The starting design is a 122-residue nanobody modelled against 5-formyltetrahydrofolate cyclo-ligase from a Gammaproteobacteria bacterium. Its acidic CDR1 and CDR2 residues face an arginine-rich target helix, while CDR3 and part of the framework lie across neighbouring loops. All structures and outcomes here are predictions, and experiments might show something different.

Target: MKNSNDQSILRRKLRATRRALSNNERKDKSLAIFKLLSTFPPFKKAINIAAYWPTAEEVTTESLFQHSQRLGKKIYLPVIKSSNIQTGIMCFHHYEPNVTTLEPNRFGIYEPFESHTAEQICCSFDLIIVPVVGFNRNCDRIGMGGGFYDRYLSHVERQRSHFVGLAFACQQQHFEPKPHDVKLDAIITESGIIQRK

Starting nanobody: QVQLQESGGGLVQAGGSLRLSCAVSGSLSDEYIMGWYRQAPGKQREFVASIKDDGRTFYRDSVKGRFTISRDNAKNTVYLQMNSLKPEDTAVYYCNAIEFGDDPEEGYYDYWGQGTQVTVSS

The two are predicted to dock like this:
Amino acid sequence: MKNSNDQSILRRKLRATRRALSNNERKDKSLAIFKLLSTFPPFKKAINIAAYWPTAEEVTTESLFQHSQRLGKKIYLPVIKSSNIQTGIMCFHHYEPNVTTLEPNRFGIYEPFESHTAEQICCSFDLIIVPVVGFNRNCDRIGMGGGFYDRYLSHVERQRSHFVGLAFACQQQHFEPKPHDVKLDAIITESGIIQRK
Amino acid sequence: QVQLQESGGGLVQAGGSLRLSCAVSGSLSDEYIMGWYRQAPGKQREFVASIKDDGRTFYRDSVKGRFTISRDNAKNTVYLQMNSLKPEDTAVYYCNAIEFGDDPEEGYYDYWGQGTQVTVSS
């Protein structure tokens, strides 16, 4: 039994680095990231957008949601459906600001609460915005663990969807991706846009 | 292998308090989520509270402000302090641990205790 601890140690270091940002720094950097995202052609073209609900430590998404709503873009948030412990199945449910109620799931991720009665959308998206714990120059990402996004993204047709991570620049690290990790098309930080070659 | 054992359940009058304990034997990785769930007769098991390895906590809305989850690393024990108990809190309470795999195909590992009964009389 070896070496799963190496990436978990790195992930914990990256979370600590992200957590060390002050609230003002996180706010200012998140605004800068949104400004870059708003000019990014795949975002400008997108109608159906899969996104995430941020934790207190992540890049905030409020401006993204409000801007998308004003432009008639639809936002979808992940719901993890699991009756079997070893692999969760991730689907997406429509999120409408000021209408959709959110509640935390067992993984500490806020999900659309009305998802048990609302339409479930597992169709392809124009843009998939992915939460990131760490990334490298090659657009590899480190997530929360458990492989939910990597499994979901591995079944998405990349000709029709753009995979974009939002991260603070301090989350950049050198690392080798694991087998079955899915590379993103771009990472947007307050320092600029890193695109997959 | 991780094993979880709950204790501290019992009968209490509405408005009272109980503290549940979950003793953890074995070793969790550095990345985990510990939590409490409950199941009332004829209902599905539901999330109550969780605590992550970094100390962040999450609560079901109906218990927020009344219940507090905490971890004592020295005793390798997770606690659920339950205050202002109501009859609708009556259930079997289960301790849970989630351990994430690094490989997408591993997913995550889920560990459950045997449960402890909490009964709140009116």

Numbering is sequential along each chain, not by an antibody scheme, and every mutation is in the binder.

What does Ser50Thr do at a CDR2 position with no steady target contact? The mutant is superior by the score and becomes the current lead. Thr50 packs against the target's Arg106, and binder Asp61 now meets target Glu103. Threonine's extra methyl group probably helps fill the space beside the arginine.

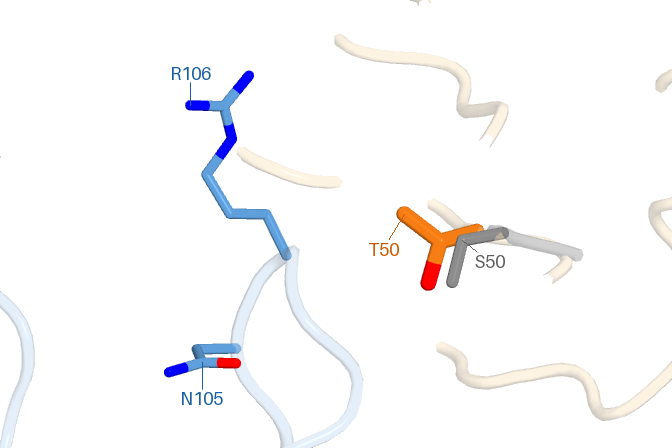
Ser50Thr near the target's Asn105 and Arg106, with the old side chain in gray, the new one in orange and target residues in blue. These views use one predicted model apiece and draw its polar contacts as dashes; the text counts only contacts that most of the models share.

How does Glu31Thr + Phe58Asp + Tyr108Met fare? On the target, CDR1's Glu31 forms salt bridges with Arg11 and Arg15, CDR2's Phe58 rests on Pro104, Gly108 and Tyr110, and CDR3's Tyr108 covers Gln86, Thr87, Phe107 and Phe148. By the score, this mutant is far inferior. It has no reliable modelled placement. Losing a complementary charge and two aromatic rings together may be too much, though no single mutation can be blamed.

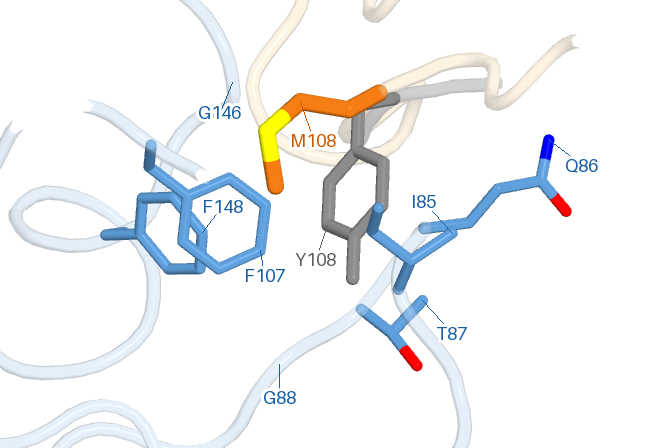
Tyr108Met with the target's Gln86, Thr87, Phe107 and Phe148.

What about Arg56Tyr + Pro104Ser + Tyr108Leu? CDR2's Arg56 sits near the target's like-charged Arg15, CDR3's Pro104 packs on target Asp150 and His180, and Tyr108 adds a backbone hydrogen bond with target Gln86 to its packing. The score finds this combination inferior. Tyr56 and Ser104 only graze the target. Leu108 keeps target Phe107 and Phe148 and gains Ile85, but gives up Gln86 and Thr87. Thinner packing, including around target Arg106, may explain the decline.

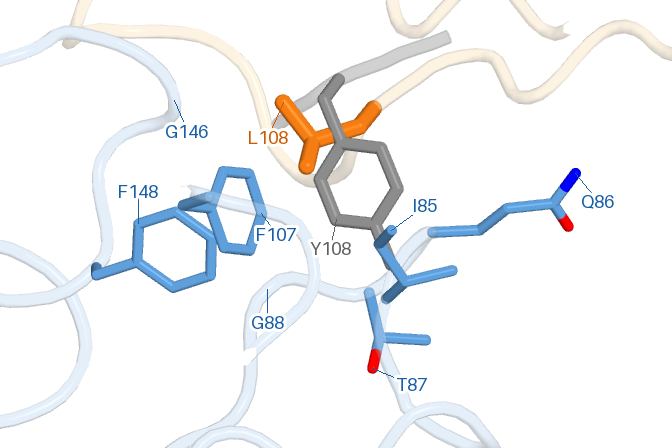
Tyr108Leu among the target's Ile85, Gln86, Phe107 and Phe148.

Where does Thr50Asp + Asp54Tyr + Tyr108Trp land? Thr50 leans on target Arg106, CDR2's Asp54 pairs with target Arg15, and Tyr108 spans the patch from target Gln86 to Phe148. It comes out inferior by the score. Trp108 keeps that packing and adds target Gly88, but loses the backbone hydrogen bond. Tyr54 cannot form the salt bridge, and Asp50 hardly reaches target Arg106 despite the opposite charge. These losses plausibly outweigh the larger ring's extra reach.

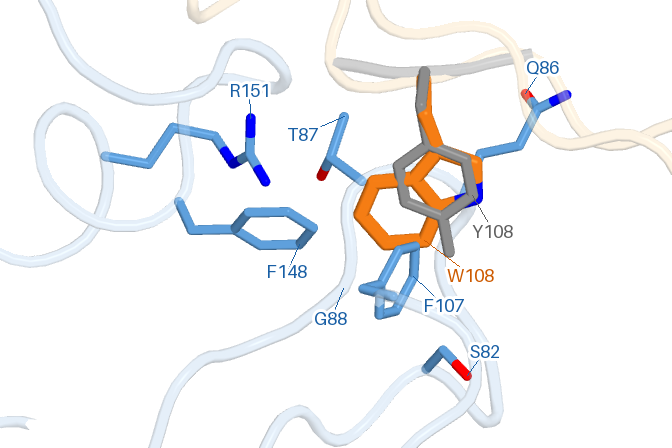
Tyr108Trp beside the target's Gln86, Gly88, Phe107 and Phe148.

What happens with Pro104Val alone? The binder's proline packs against target Asp150 and His180, and its backbone hydrogen-bonds to target Arg151. The result is an inferior score. Valine preserves all of this and even packs on Arg151, so local contacts do not explain the drop. Farther away, binder Tyr37, Phe47 and Thr50 stop packing on target Arg106, which suggests a shift in how the nanobody sits.

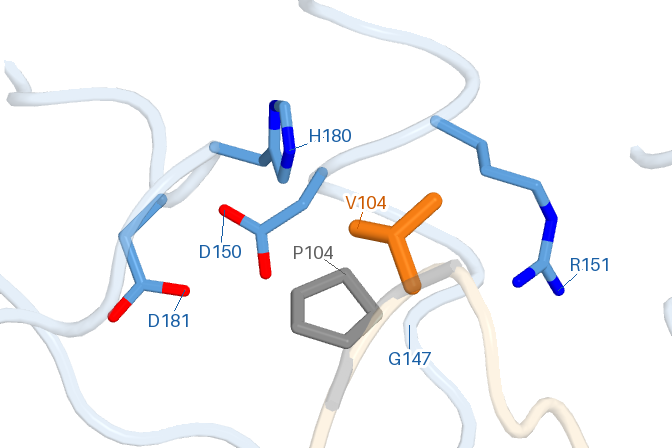
Pro104Val with the target's Asp150, Arg151 and His180.

How does CDR3 respond to Ile98Arg + Asp102Gln + Gly107Val? Ile98 lies on the target's Arg106 and Phe107, Asp102 contacts target Ser4 and Lys178, and Gly107 brushes target Gln86, Thr87, Gly146 and Arg151. The mutant scores as far inferior, and no dependable binding arrangement emerges. An arginine facing target Arg106, a lost negative charge and a branched side chain in place of glycine could each contribute.

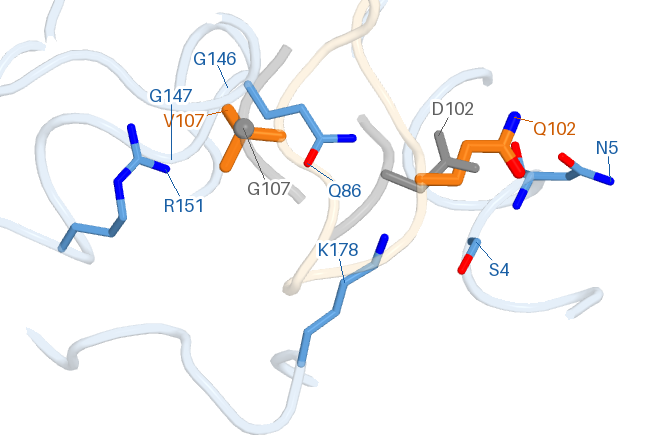
Asp102Gln and Gly107Val, laid onto the earlier design's pose, near the target's Ser4, Gln86, Arg151 and Lys178.

What comes of Asp53Glu + Phe58Tyr + Glu105Leu? CDR2's Asp53 forms a salt bridge with target Arg15, Phe58 covers target Pro104, Gly108 and Tyr110, and CDR3's Glu105 lies against target His180. Superior by the score, this mutant takes over as the current lead with all three mutations. Each new residue keeps its predecessor's partners, so the contacts leave the gain unexplained. Glutamate's longer reach, tyrosine's hydroxyl or leucine's nonpolar surface against the histidine might improve the fit.

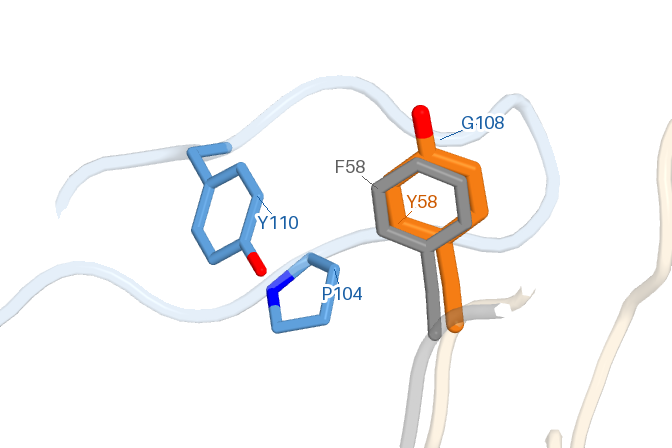
Phe58Tyr against the target's Pro104, Gly108 and Tyr110.

Does Ser29Asn matter, at a CDR1 position with no lasting target contact? The score is essentially unchanged, and the current lead stays. Asn29 finds no steady partner either, which likely accounts for the result. Binder Glu31's salt bridge to target Arg15 and binder Tyr108's backbone bond to target Gln86 both disappear without evident cost.

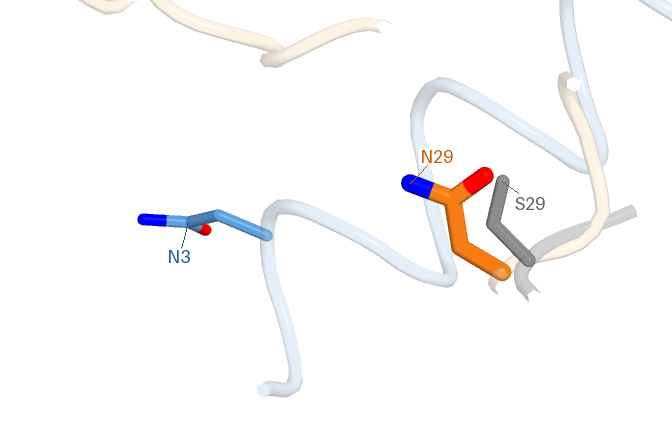
Ser29Asn near the target's Asn3.

What is the effect of Tyr59Val + Phe100Leu + Pro104Ala? CDR2's Tyr59 skims target Pro104, CDR3's Phe100 sits on target Phe107, Met144, Gly145 and Gly146, and the binder's own Pro104 contacts target Asp150, Arg151 and His180. This trio proves inferior by the score. Val59 has no steady contact, Leu100 lets go of Gly146, and Ala104 retains only Arg151. Binder Phe47 and Thr50 also lose their packing on target Arg106. The interface seems to loosen, but the cause cannot be pinned on one mutation.

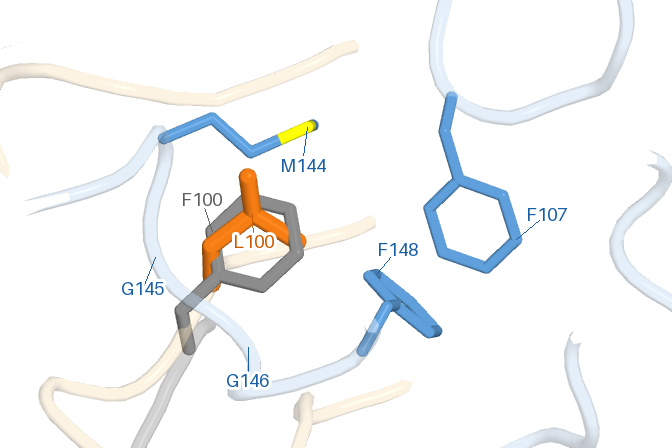
Phe100Leu with the target's Phe107, Met144, Gly145 and Gly146.

How about Ser29Asp + Phe100Trp + Asp103Ala? Ser29 has no steady partner, Phe100 covers target Phe107 and Met144 through Gly146, and CDR3's Asp103 lightly touches target Pro179 and His180. The score ranks the mutant as far inferior. Yet Trp100 keeps the old contacts and adds target Phe148, and both it and Asp29 reach target Lys2, while Ala103 loses touch. The contacts do not account for so large a fall, although the bulky tryptophan or the missing aspartate might disturb CDR3.

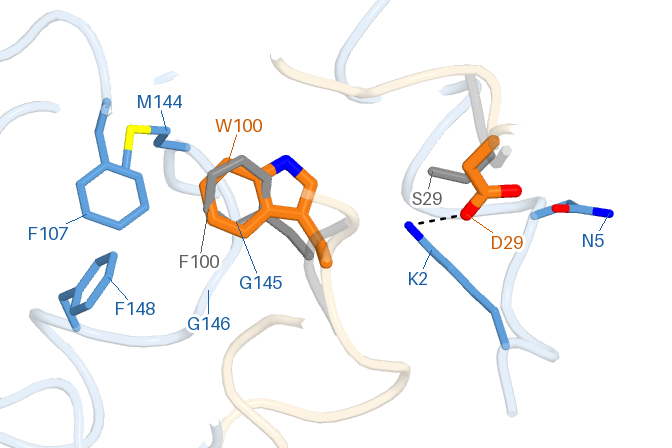
Phe100Trp and Ser29Asp with the target's Lys2, Phe107, Met144 and Phe148.

What does Ile33Leu change, where CDR1 packs against the target's Phe107? By the score, the leucine version is inferior. It still touches Phe107, while binder Thr50 trades its packing on target Arg106 for a hydrogen bond to that residue's backbone. The two side chains are isomers, so shape is the likely issue: isoleucine's branch close to the backbone may fit this spot more snugly.

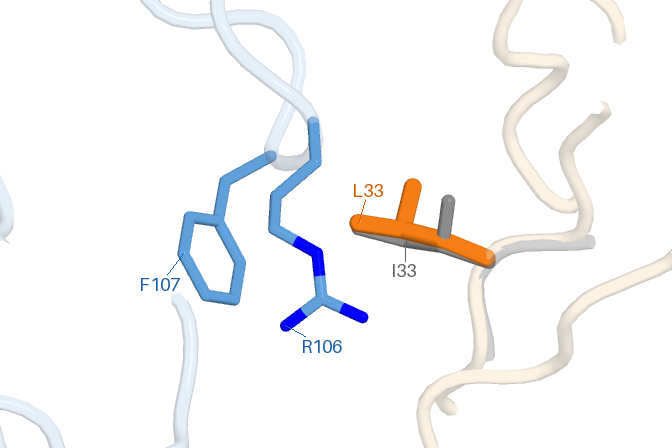
Ile33Leu beside the target's Arg106 and Phe107.

What follows from Arg56Glu, which reverses a binder charge lying near the target's positive Arg15 and Arg19? The mutant scores about level with the current lead and is not kept. Glu56 now sits near the target's negative Glu57, and binder Glu31 loses its salt bridge to target Arg15. With both charges nearby, one repulsion appears to have been exchanged for another.

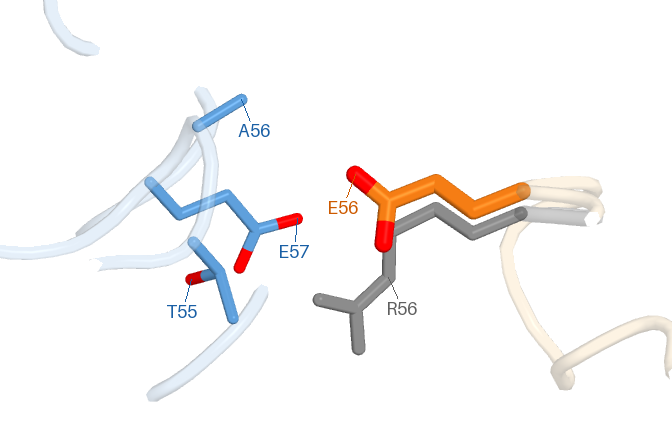
Arg56Glu near the target's Thr55, Ala56 and Glu57.

How does Phe100Leu + Gly101Ser + Pro104Ala compare? Phe100 lies on target Phe107 and Met144 through Gly146, Gly101 makes a backbone hydrogen bond with that glycine, and Pro104 contacts target Asp150, Arg151 and His180. The score puts this mutant down as superior, and it becomes the current lead. Leu100 keeps all of phenylalanine's partners, Ser101 keeps the bond to Gly146, and Ala104 keeps its backbone bond to Arg151. Binder Asp102 gains packing on target Lys178, and Thr50 switches to hydrogen-bonding the backbone of target Arg106.

The same leucine and alanine were inferior alongside Tyr59Val, so context matters. Serine may steady the loop, being less flexible than glycine, but it is never tested alone.

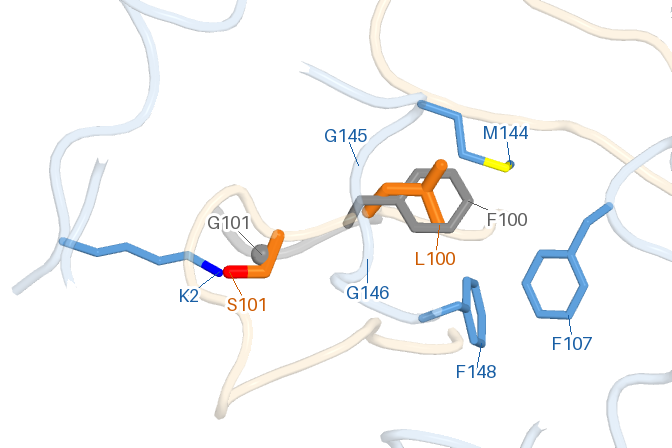
Phe100Leu and Gly101Ser with the target's Phe107, Met144, Gly145 and Gly146.

What does Ser29Asn + Glu31Asp + Tyr59Val bring? Ser29 has no steady contact, Glu31 packs on and hydrogen-bonds to target Ser8, and Tyr59 just brushes target Pro104. The score barely moves, so the current lead stands. Asp31 keeps Ser8 and forms salt bridges with target Arg11 and Arg15, while the other two positions remain peripheral. Either acid seems acceptable here, and added salt bridges need not improve predicted binding.

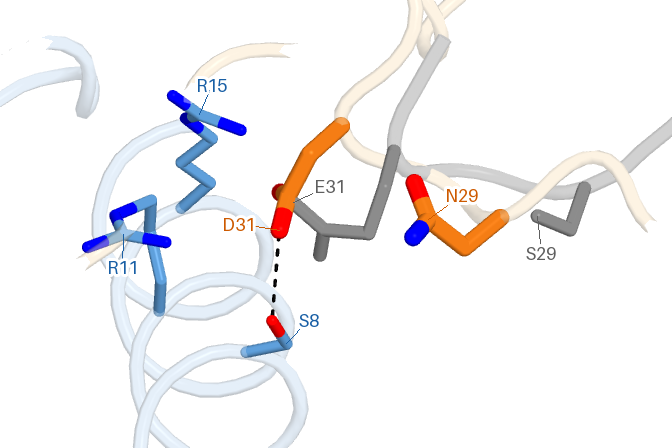
Glu31Asp and Ser29Asn, shown with the target's Ser8, Arg11 and Arg15.

What results from Glu31Arg + Asn96Ile + Tyr108Arg? Glu31 contacts target Ser8, CDR3's Asn96 grazes target Arg106, and Tyr108 rests on target Gln86, Thr87, Phe107 and Phe148. This mutant is far inferior by the score, and its position on the target cannot be predicted with confidence. Arg31 would face a positively charged helix and Arg108 would bring a charge to an aromatic patch. Both are plausible penalties, though neither is isolated.

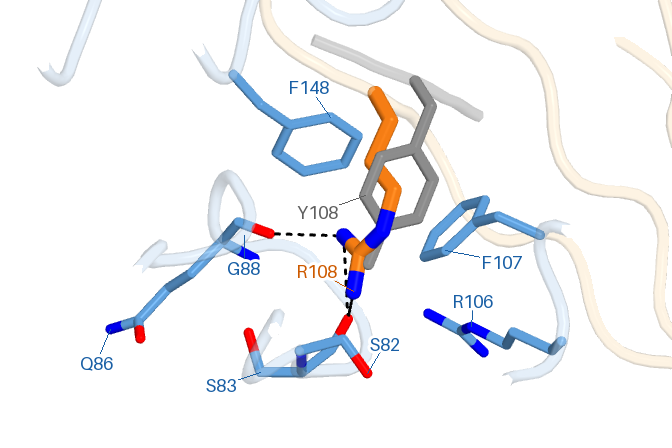
Tyr108Arg among the target's Gln86, Arg106, Phe107 and Phe148.

The best design overall carries Ser50Thr + Asp53Glu + Phe58Tyr + Phe100Leu + Gly101Ser + Pro104Ala + Glu105Leu. It is far superior to the start by the score, and its predicted interface is moderately confident.

Final nanobody: QVQLQESGGGLVQAGGSLRLSCAVSGSLSDEYIMGWYRQAPGKQREFVATIKEDGRTYYRDSVKGRFTISRDNAKNTVYLQMNSLKPEDTAVYYCNAIELSDDALEGYYDYWGQGTQVTVSS

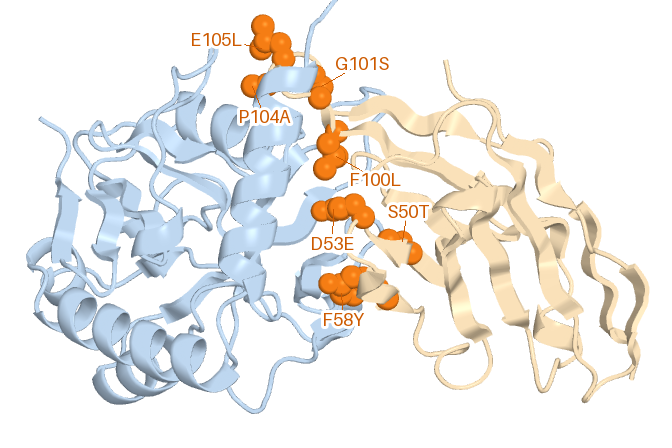
The whole final complex, with the target in pale blue, the binder in pale orange and side chains that differ from the start as orange spheres.

For this target, the predictions favor a binder that surrounds its Arg106 and Phe107. Binder Tyr37, Phe47, Thr50 and Asp110 meet the arginine with aromatic packing, hydrogen bonds and a salt bridge, while Ile33, Ile98, Leu100 and Tyr108 give the phenylalanine a hydrophobic cover. Binder Tyr58 lays a ring over target Pro104, Gly108 and Tyr110. The target's Arg11, Arg12, Arg15 and Arg19 call for acids, supplied by binder positions 30, 53, 54 and 102, with another at 31 beside target Ser8. In CDR3, the favored combination has Ser101 and Ala104 bonding through their backbones to target Gly146 and Arg151, and Leu105 on target His180.

The predictions argue against leucine at binder position 33 and valine at 104, each inferior on its own. Less directly, they discourage arginine at 31 or 98, tryptophan at 100 and replacing Tyr108, all seen only within inferior combinations. Binder positions 29, 56 and 59 look more tolerant, but changing them shows no predicted gain.